Q: The target is the bacterial terminase small subunit: MAQKTITTVPKLRDSLISQLKSMNSDSATFLDLVEDYISFYKIKNELIADIHDRGVSIEWANSATQKGRKKNDSVSELVKVNAQMLKILQQLHIETLEGDDDSDDDFD

The starting minibinder is: NILFANLAMRSMLRYIIGTLSNFIKRVEKDIDDSDDVEVAEELKGPLAEFKEQLAMIQEMIAQ

Structure prediction before any mutation:
């Protein structure tokens, strides 16, 4: 179990959880949404890195006769990953709106 | 008016807006630079989807 590498993703996760606790919104459902977001965040970064490395249009050769370009498949996967991350944000956004009563009158 | 008081939510939204805007610009540049009509056509679908996603996020912030 080499769970130690950690660094940026754990910091993002800890920051999100800490914010939810300060708003009394750290239910199990919220924590599951945060974990899902983090999983898609890692996948999105891999897709972005592949697109950065190979571009959105990839040259391919049919050998000696024909060269052409075609779309990098990571572009289509990124559309799907973004859609899932947006769905998570909408769920978090809706709950934030409803629990956003804030009043924080904290004077001390 | 405390909609964006949640720093975690704002950080997620800003990250998504930034990366998606940059990616849209890159796709548009690749279309402008391409002499291959087929590649340009294949990129139009994904480009439209990314623009729709960006608009949705911007609406969430505007509320």
């Amino acid at each position: 179990m080499a769970q130690k590498t950690i660094t940026t993703v754990p910091k993002l996760r800890d920051s999100l959880i800490s914010q939810l606790k300060s708003m009394n919104s750290d239910s199990a459902t919220f924590l599951d949404l945060v974990e899902d977001y983090i999983s898609f965040y890692k996948i999105k970064n891999e897709l972005i890195a592949d697109i950065h490395d190979r571009g959105v249009s990839i040259e391919w050769a049919n050998s000696a006769t024909q060269k052409g370009r075609k779309k990098n498949d990571s572009v289509s996967e990124l559309v799907k990953v973004n859609a899932q991350m947006l769905k998570i944000l909408q769920q978090l956004h809706i709950e934030t709106l409803e629990g956003d009563d804030d009043s924080d009158d904290d004077f001390d | 008016n405390i909609l964006f008081a949640n720093l975690a939510m704002r950080s997620m939204l800003r990250y998504i807006i930034g990366t998606l805007s940059n990616f849209i610009k890159r796709v548009e540049k690749d279309i402008d630079d391409s002499d291959d009509v087929e590649v340009a056509e294949e990129l139009k679908g994904p480009l439209a989807e990314f623009k729709e996603q960006l608009a949705m996020i911007q609406e969430m912030i505007a509320q």

A: All structures and changes in binding described here are predicted, not measured.

Q: Binder Met12 rests against target Leu16, Tyr37 and Leu89. Suppose p.Met12Val were present. Would binding be poorer?

A: No, it is predicted to be about as good, so the start remains the baseline. Val12 meets target Leu12 and Tyr37 in a shifted pose, perhaps offsetting the lost contacts.

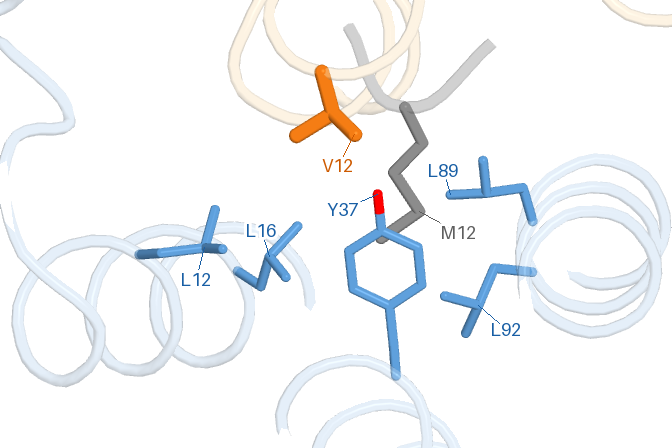
p.Met12Val (old side chain gray, new orange) is shown with target Leu12, Leu16, Tyr37 and Leu89 (blue). These views use one predicted model apiece and draw its polar contacts as dashes; the text counts only contacts that most of the models share.

Q: Binder Met9 touches target Leu92 and His93. Is p.Met9Gln tolerated without loss of affinity?

A: Yes, predicted affinity is about unchanged, and the baseline stays. Gln9 keeps only Leu92, suggesting that its His93 contact is dispensable.

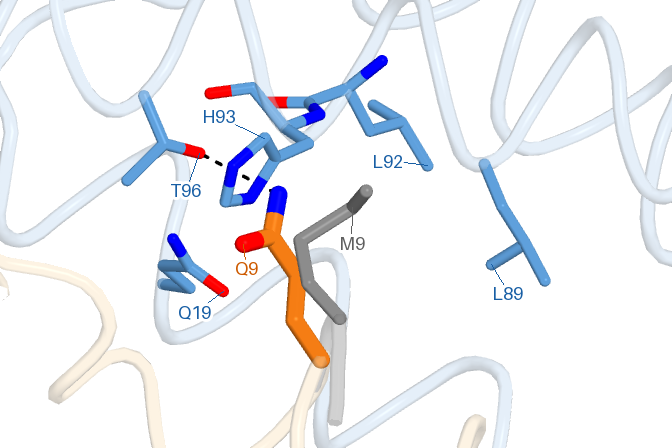
p.Met9Gln is shown with target Leu92 and His93.

Q: Binder Leu3 has no steady contact, Asn6 grazes target Thr96, and Met12 meets target Leu16, Tyr37 and Leu89. How would p.Leu3Asn, p.Asn6Ser and p.Met12Gln together affect complex formation?

A: It is predicted to be essentially unaffected, so none is kept. Gln12 touches target Leu12 and hydrogen-bonds to Tyr37, while Asn3 and Ser6 stay free. The pose shifts and binder Ile16 loses target Leu89, so gains may cancel losses.

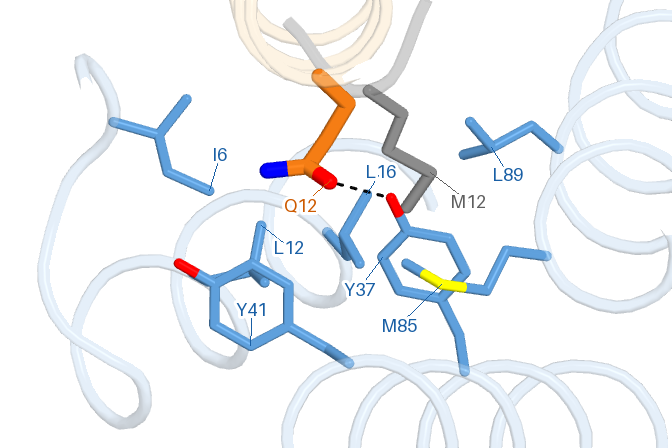
p.Met12Gln is shown with target Leu12, Leu16, Tyr37 and Leu89.

Q: Binder Ala8 contacts target Leu16 and Gln19, Met9 contacts target Leu92 and His93, and Ile31 has no steady partner. Would a variant with p.Ala8Asn, p.Met9Asn and p.Ile31Val outcompete the baseline?

A: Plausibly not; they are modelled as evenly matched, and the baseline stays. In a shifted pose, Asn9 hydrogen-bonds to target His93, while Asn8 and Val31 lack lasting contacts. The original packing here seems replaceable.

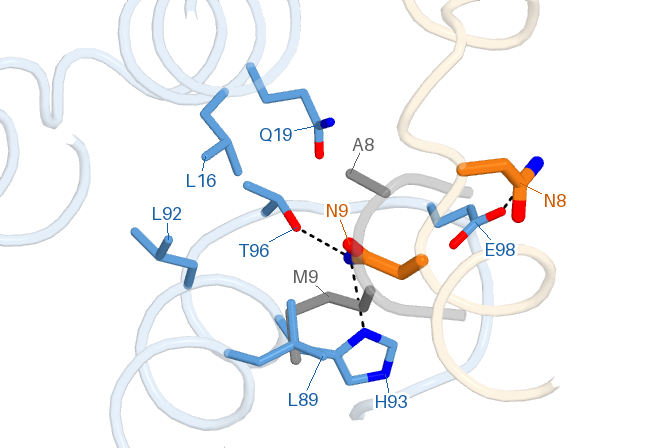
p.Met9Asn and p.Ala8Asn are shown with target Leu16, Gln19, Leu92 and His93.

Q: Binder Asp30 lies against target Val56. Does p.Asp30Leu reduce the binder's hold?

A: Yes, the predicted hold is reduced, so Asp30 stays. No reliable pose emerges to explain why, though this spot beside a target strand may prefer a small polar group.

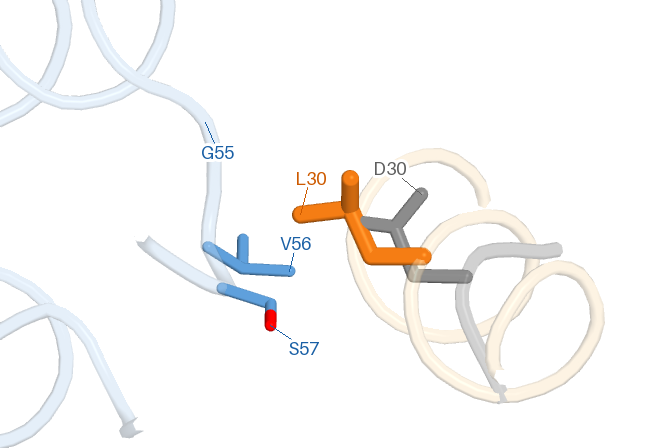
p.Asp30Leu is overlaid on the baseline pose near target Gly55, Val56 and Ser57.

Q: Binder Val39 touches target Ser57 and Arg69, Glu49 touches target Val79, and Leu3 is free. Suppose p.Leu3Gly, p.Val39Asn and p.Glu49Asn were present. Would binding be poorer?

A: No, it is expected to be about as good; the baseline stays. Asn39 hydrogen-bonds to target Ser57 and the Lys71 backbone, Asn49 keeps Val79, and Gly3 is free. The pose shifts, and the new bonds may merely repay lost packing, including binder Leu43 against target Val56.

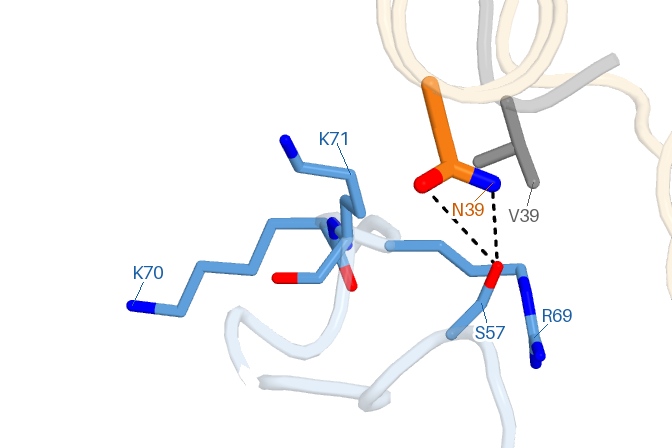
p.Val39Asn is shown with target Ser57, Arg69, Lys70 and Lys71.

Q: Binder Gln53 hydrogen-bonds to target Asn82 and the Val79 backbone and touches Leu86. Binder Val27 grazes target Val56, and Leu3 is free. Are p.Leu3Tyr, p.Val27Asp and p.Gln53Trp tolerated together?

A: No, predicted affinity falls sharply, and they are dropped. There is no trustworthy pose. Bulky tryptophan may break glutamine's bonds, or aspartate may bury a charge beside Val56, but the trial cannot separate these.

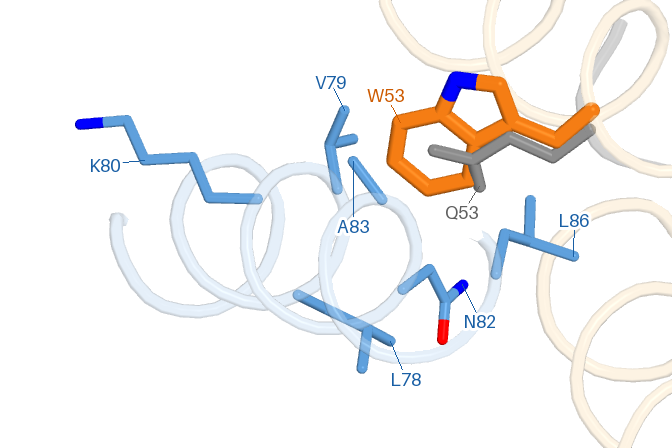
p.Gln53Trp is overlaid on the baseline pose near target Val79, Asn82 and Leu86.

Q: Binder Asn6 grazes target Thr96, Ala8 meets target Leu16 and Gln19, and Met9 meets target Leu92 and His93. What is predicted for p.Asn6Ile, p.Ala8Leu and p.Met9Thr?

A: Computed complex formation is about the same, so the baseline stays. Leu8 reaches target Gln19 and Met23, Thr9 keeps His93, and Ile6 is free. This end of the binder again looks permissive.

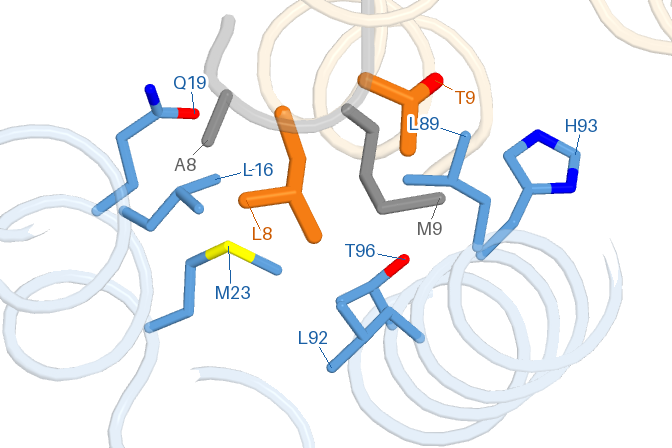
p.Met9Thr and p.Ala8Leu are shown with target Gln19, Met23 and His93.

Q: Binder Phe23 sits against target Ile51 and Leu78. Would the p.Phe23Gln variant outcompete the baseline?

A: Yes, by a wide predicted margin, and it becomes the baseline. Gln23 keeps Leu78, while binder Tyr15 and Thr19 gain packing against target Lys44, and binder Ile16 against target Met85. Removing the bulky ring may let the first helix settle closer.

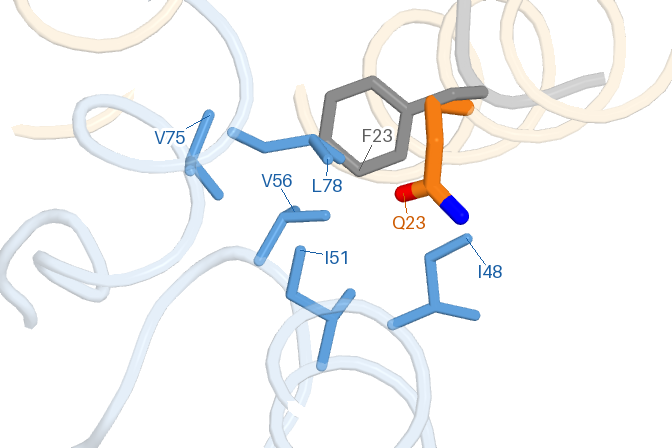
p.Phe23Gln is shown with target Ile48, Ile51 and Leu78.

Q: Binder Asn6 is now free, Ala8 grazes target Leu16 and Gln19, and Gln53 still bonds to target Val79 and Asn82. Do p.Asn6Phe, p.Ala8Val and p.Gln53Ile reduce the hold?

A: Yes, the predicted hold is greatly reduced, and none is kept. Phe6 and Val8 change little in their contacts. Ile53 touches target Asn82, Ala83 and Leu86 but cannot supply the amide's hydrogen bonds, a likely though unisolated cause.

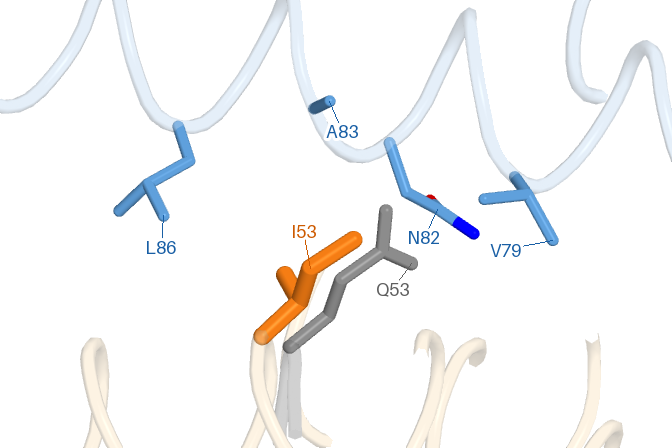
p.Gln53Ile is shown with target Val79, Asn82, Ala83 and Leu86.

Q: Binder Leu7 touches target Gln19, Arg26 skims target Ile51, His52 and Val56, and Leu43 meets target Val56 and Lys71. Suppose p.Leu7Pro, p.Arg26His and p.Leu43Arg were present. Would binding be poorer?

A: Yes, it is predicted to be poorer; the baseline stays. In a shifted pose, Pro7 touches target Gln19 and Met23, and His26 skims His52. Arg43 keeps Val56 but approaches target Arg69. Charge repulsion may contribute, as may proline straining the helix.

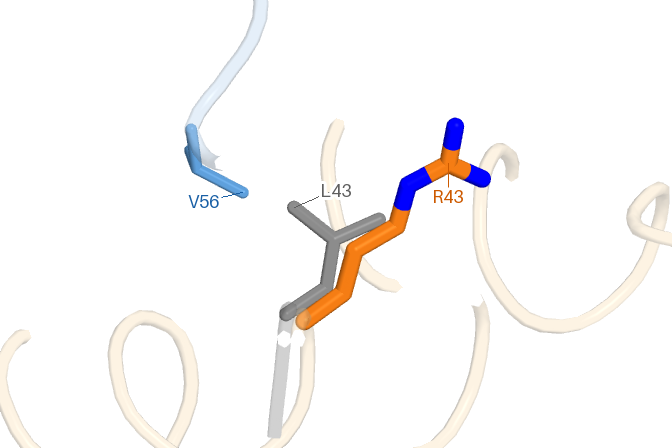
p.Leu43Arg is shown beside target Val56, with the old binder overlaid on the new pose.

Q: Binder Asp36 hydrogen-bonds to the target's Arg69 backbone, Leu43 meets target Val56 and Lys71, and Leu3 is free. Are p.Leu3Ser, p.Asp36His and p.Leu43Ile tolerated?

A: No, predicted affinity drops, and they are discarded. His36 touches Arg69 without that bond, Ile43 adds target Val75, and Ser3 is free. Binder Asp30 also loses a bond to target Ser57, so missing hydrogen bonds may outweigh added packing.

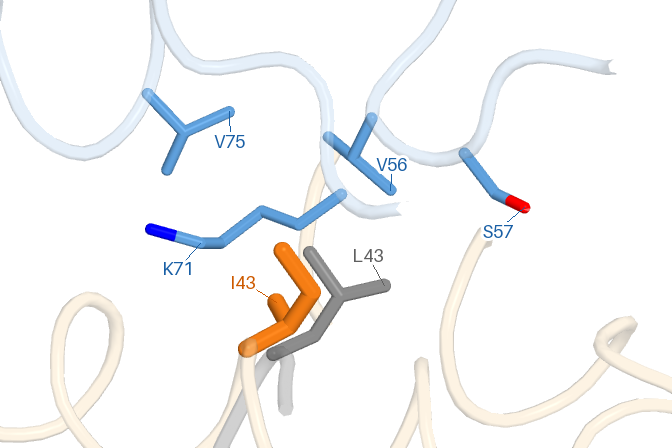
p.Leu43Ile is shown with target Val56, Ser57, Lys71 and Val75.

Q: Binder Met12 contacts target Leu16, Tyr37, Leu89 and Leu92, its backbone bonding to Tyr37. Binder Arg26 skims target Ile51, His52 and Val56, and Asp36 bonds to target Arg69. How would p.Met12Gln, p.Arg26Lys and p.Asp36Glu affect complex formation?

A: It is predicted to be favoured, and all three enter the baseline. Gln12 touches target Leu12 and Leu89 and hydrogen-bonds to Tyr37. Glu36 keeps its backbone partner and adds target Gly68, while Lys26 remains peripheral. Gln12 and Glu36 may fit better, though neither is isolated, and the earlier variant containing Gln12 shows no gain.

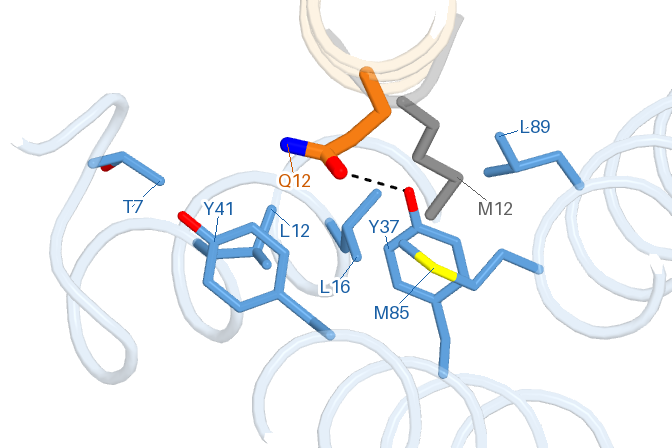
p.Met12Gln is shown with target Leu12, Tyr37 and Leu89.

Q: Binder Leu7 grazes target Gln19, Val39 touches target Arg69 and Lys70, and Glu49 touches target Val79. Would a variant with p.Leu7Ser, p.Val39Glu and p.Glu49Tyr outcompete the baseline?

A: No, it is predicted to lose heavily and is set aside. Without a dependable pose, contacts cannot explain the loss.

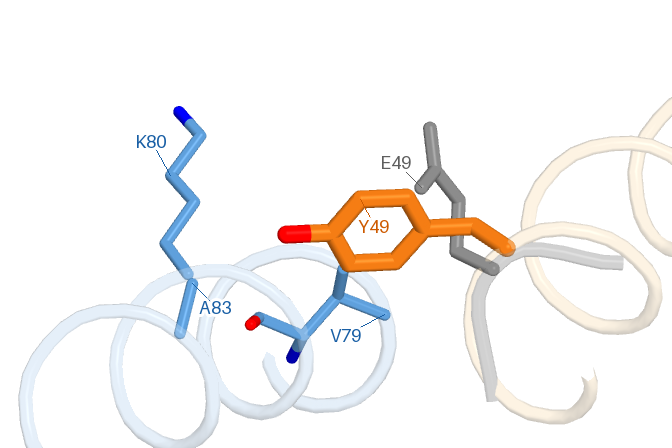
p.Glu49Tyr is overlaid on the baseline pose near target Val79, Lys80 and Ala83.

Q: Binder Lys26 skims target Ile51, His52 and Val56. Does p.Lys26Arg reduce the hold?

A: No, the predicted hold is about the same, and Lys26 stays. Arg26 leans on target His52. Either basic residue seems to serve, suggesting that the earlier gain comes from binder position 12, 36 or both.

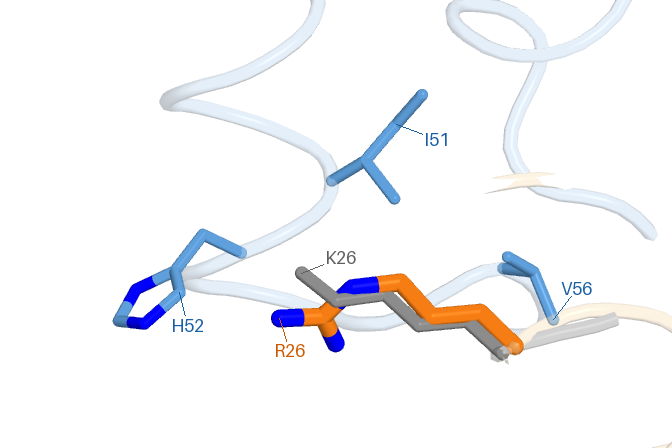
p.Lys26Arg is shown with target Ile51, His52 and Val56.

Q: Binder Phe4 touches target Leu89 and His93, Gln12 bonds to target Tyr37 and touches Leu12 and Leu89, and Val39 meets target Arg69 and Lys70. Suppose p.Phe4Trp, p.Gln12Met and p.Val39Met were present. Would binding be poorer?

A: Yes, it is computed to be poorer, so these substitutions are dropped. Trp4 hydrogen-bonds to target His93 and Met39 adds target Ser57, but Met12 loses target Leu12 and the Tyr37 bond. That loss may matter, though the other substitutions could share the blame.

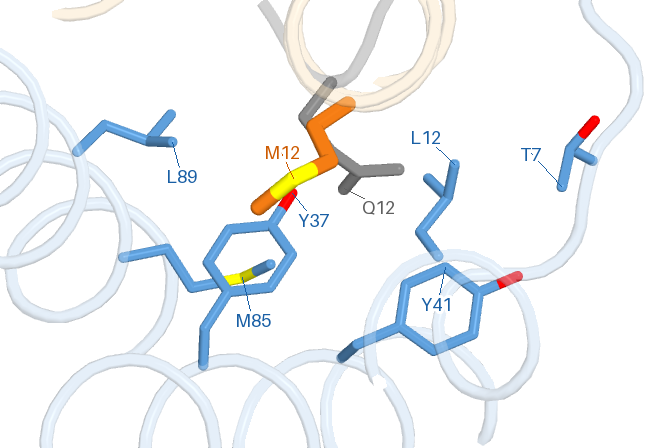
p.Gln12Met is shown with target Leu12, Tyr37 and Leu89.

Q: Which design ranks best overall?

A: The one carrying p.Met12Gln, p.Phe23Gln, p.Arg26Lys and p.Asp36Glu, predicted to bind far better than the start: NILFANLAMRSQLRYIIGTLSNQIKKVEKDIDDSDEVEVAEELKGPLAEFKEQLAMIQEMIAQ

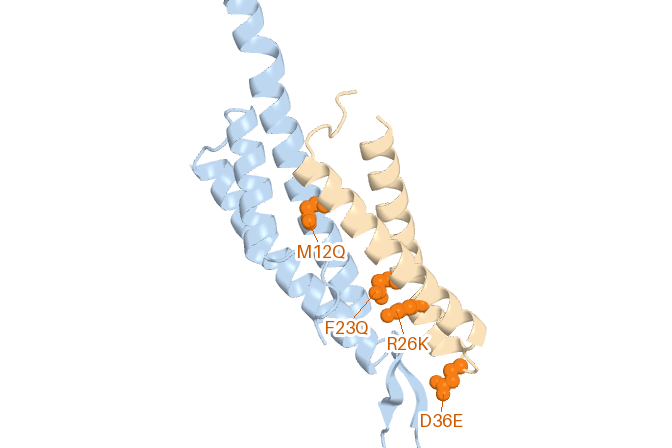
The whole complex shows the target in pale blue, the binder in pale orange and the substituted side chains as orange spheres.

Q: What does this target want from a binder?

A: The predictions favour well-placed amides amid hydrophobic packing. The clearest case is binder Gln23 rather than phenylalanine beside target Leu78. Combined substitutions also support Gln53, bonding to target Val79 and Asn82, and more tentatively Gln12, bonding to target Tyr37. Around these, binder Tyr15, Ile16 and Phe50 pack against the target's helices, though no trial varies them.

Near the target's strands, the predictions favour binder Asp30, an acidic hydrogen-bond acceptor at 36 and leucine at 43. Binder positions 3, 6, 8 and 9 look permissive, and 26 takes lysine or arginine. The predictions disfavour leucine at 30 and, less certainly, hydrophobic replacements at 53 or a positive charge at 43 near target Arg69.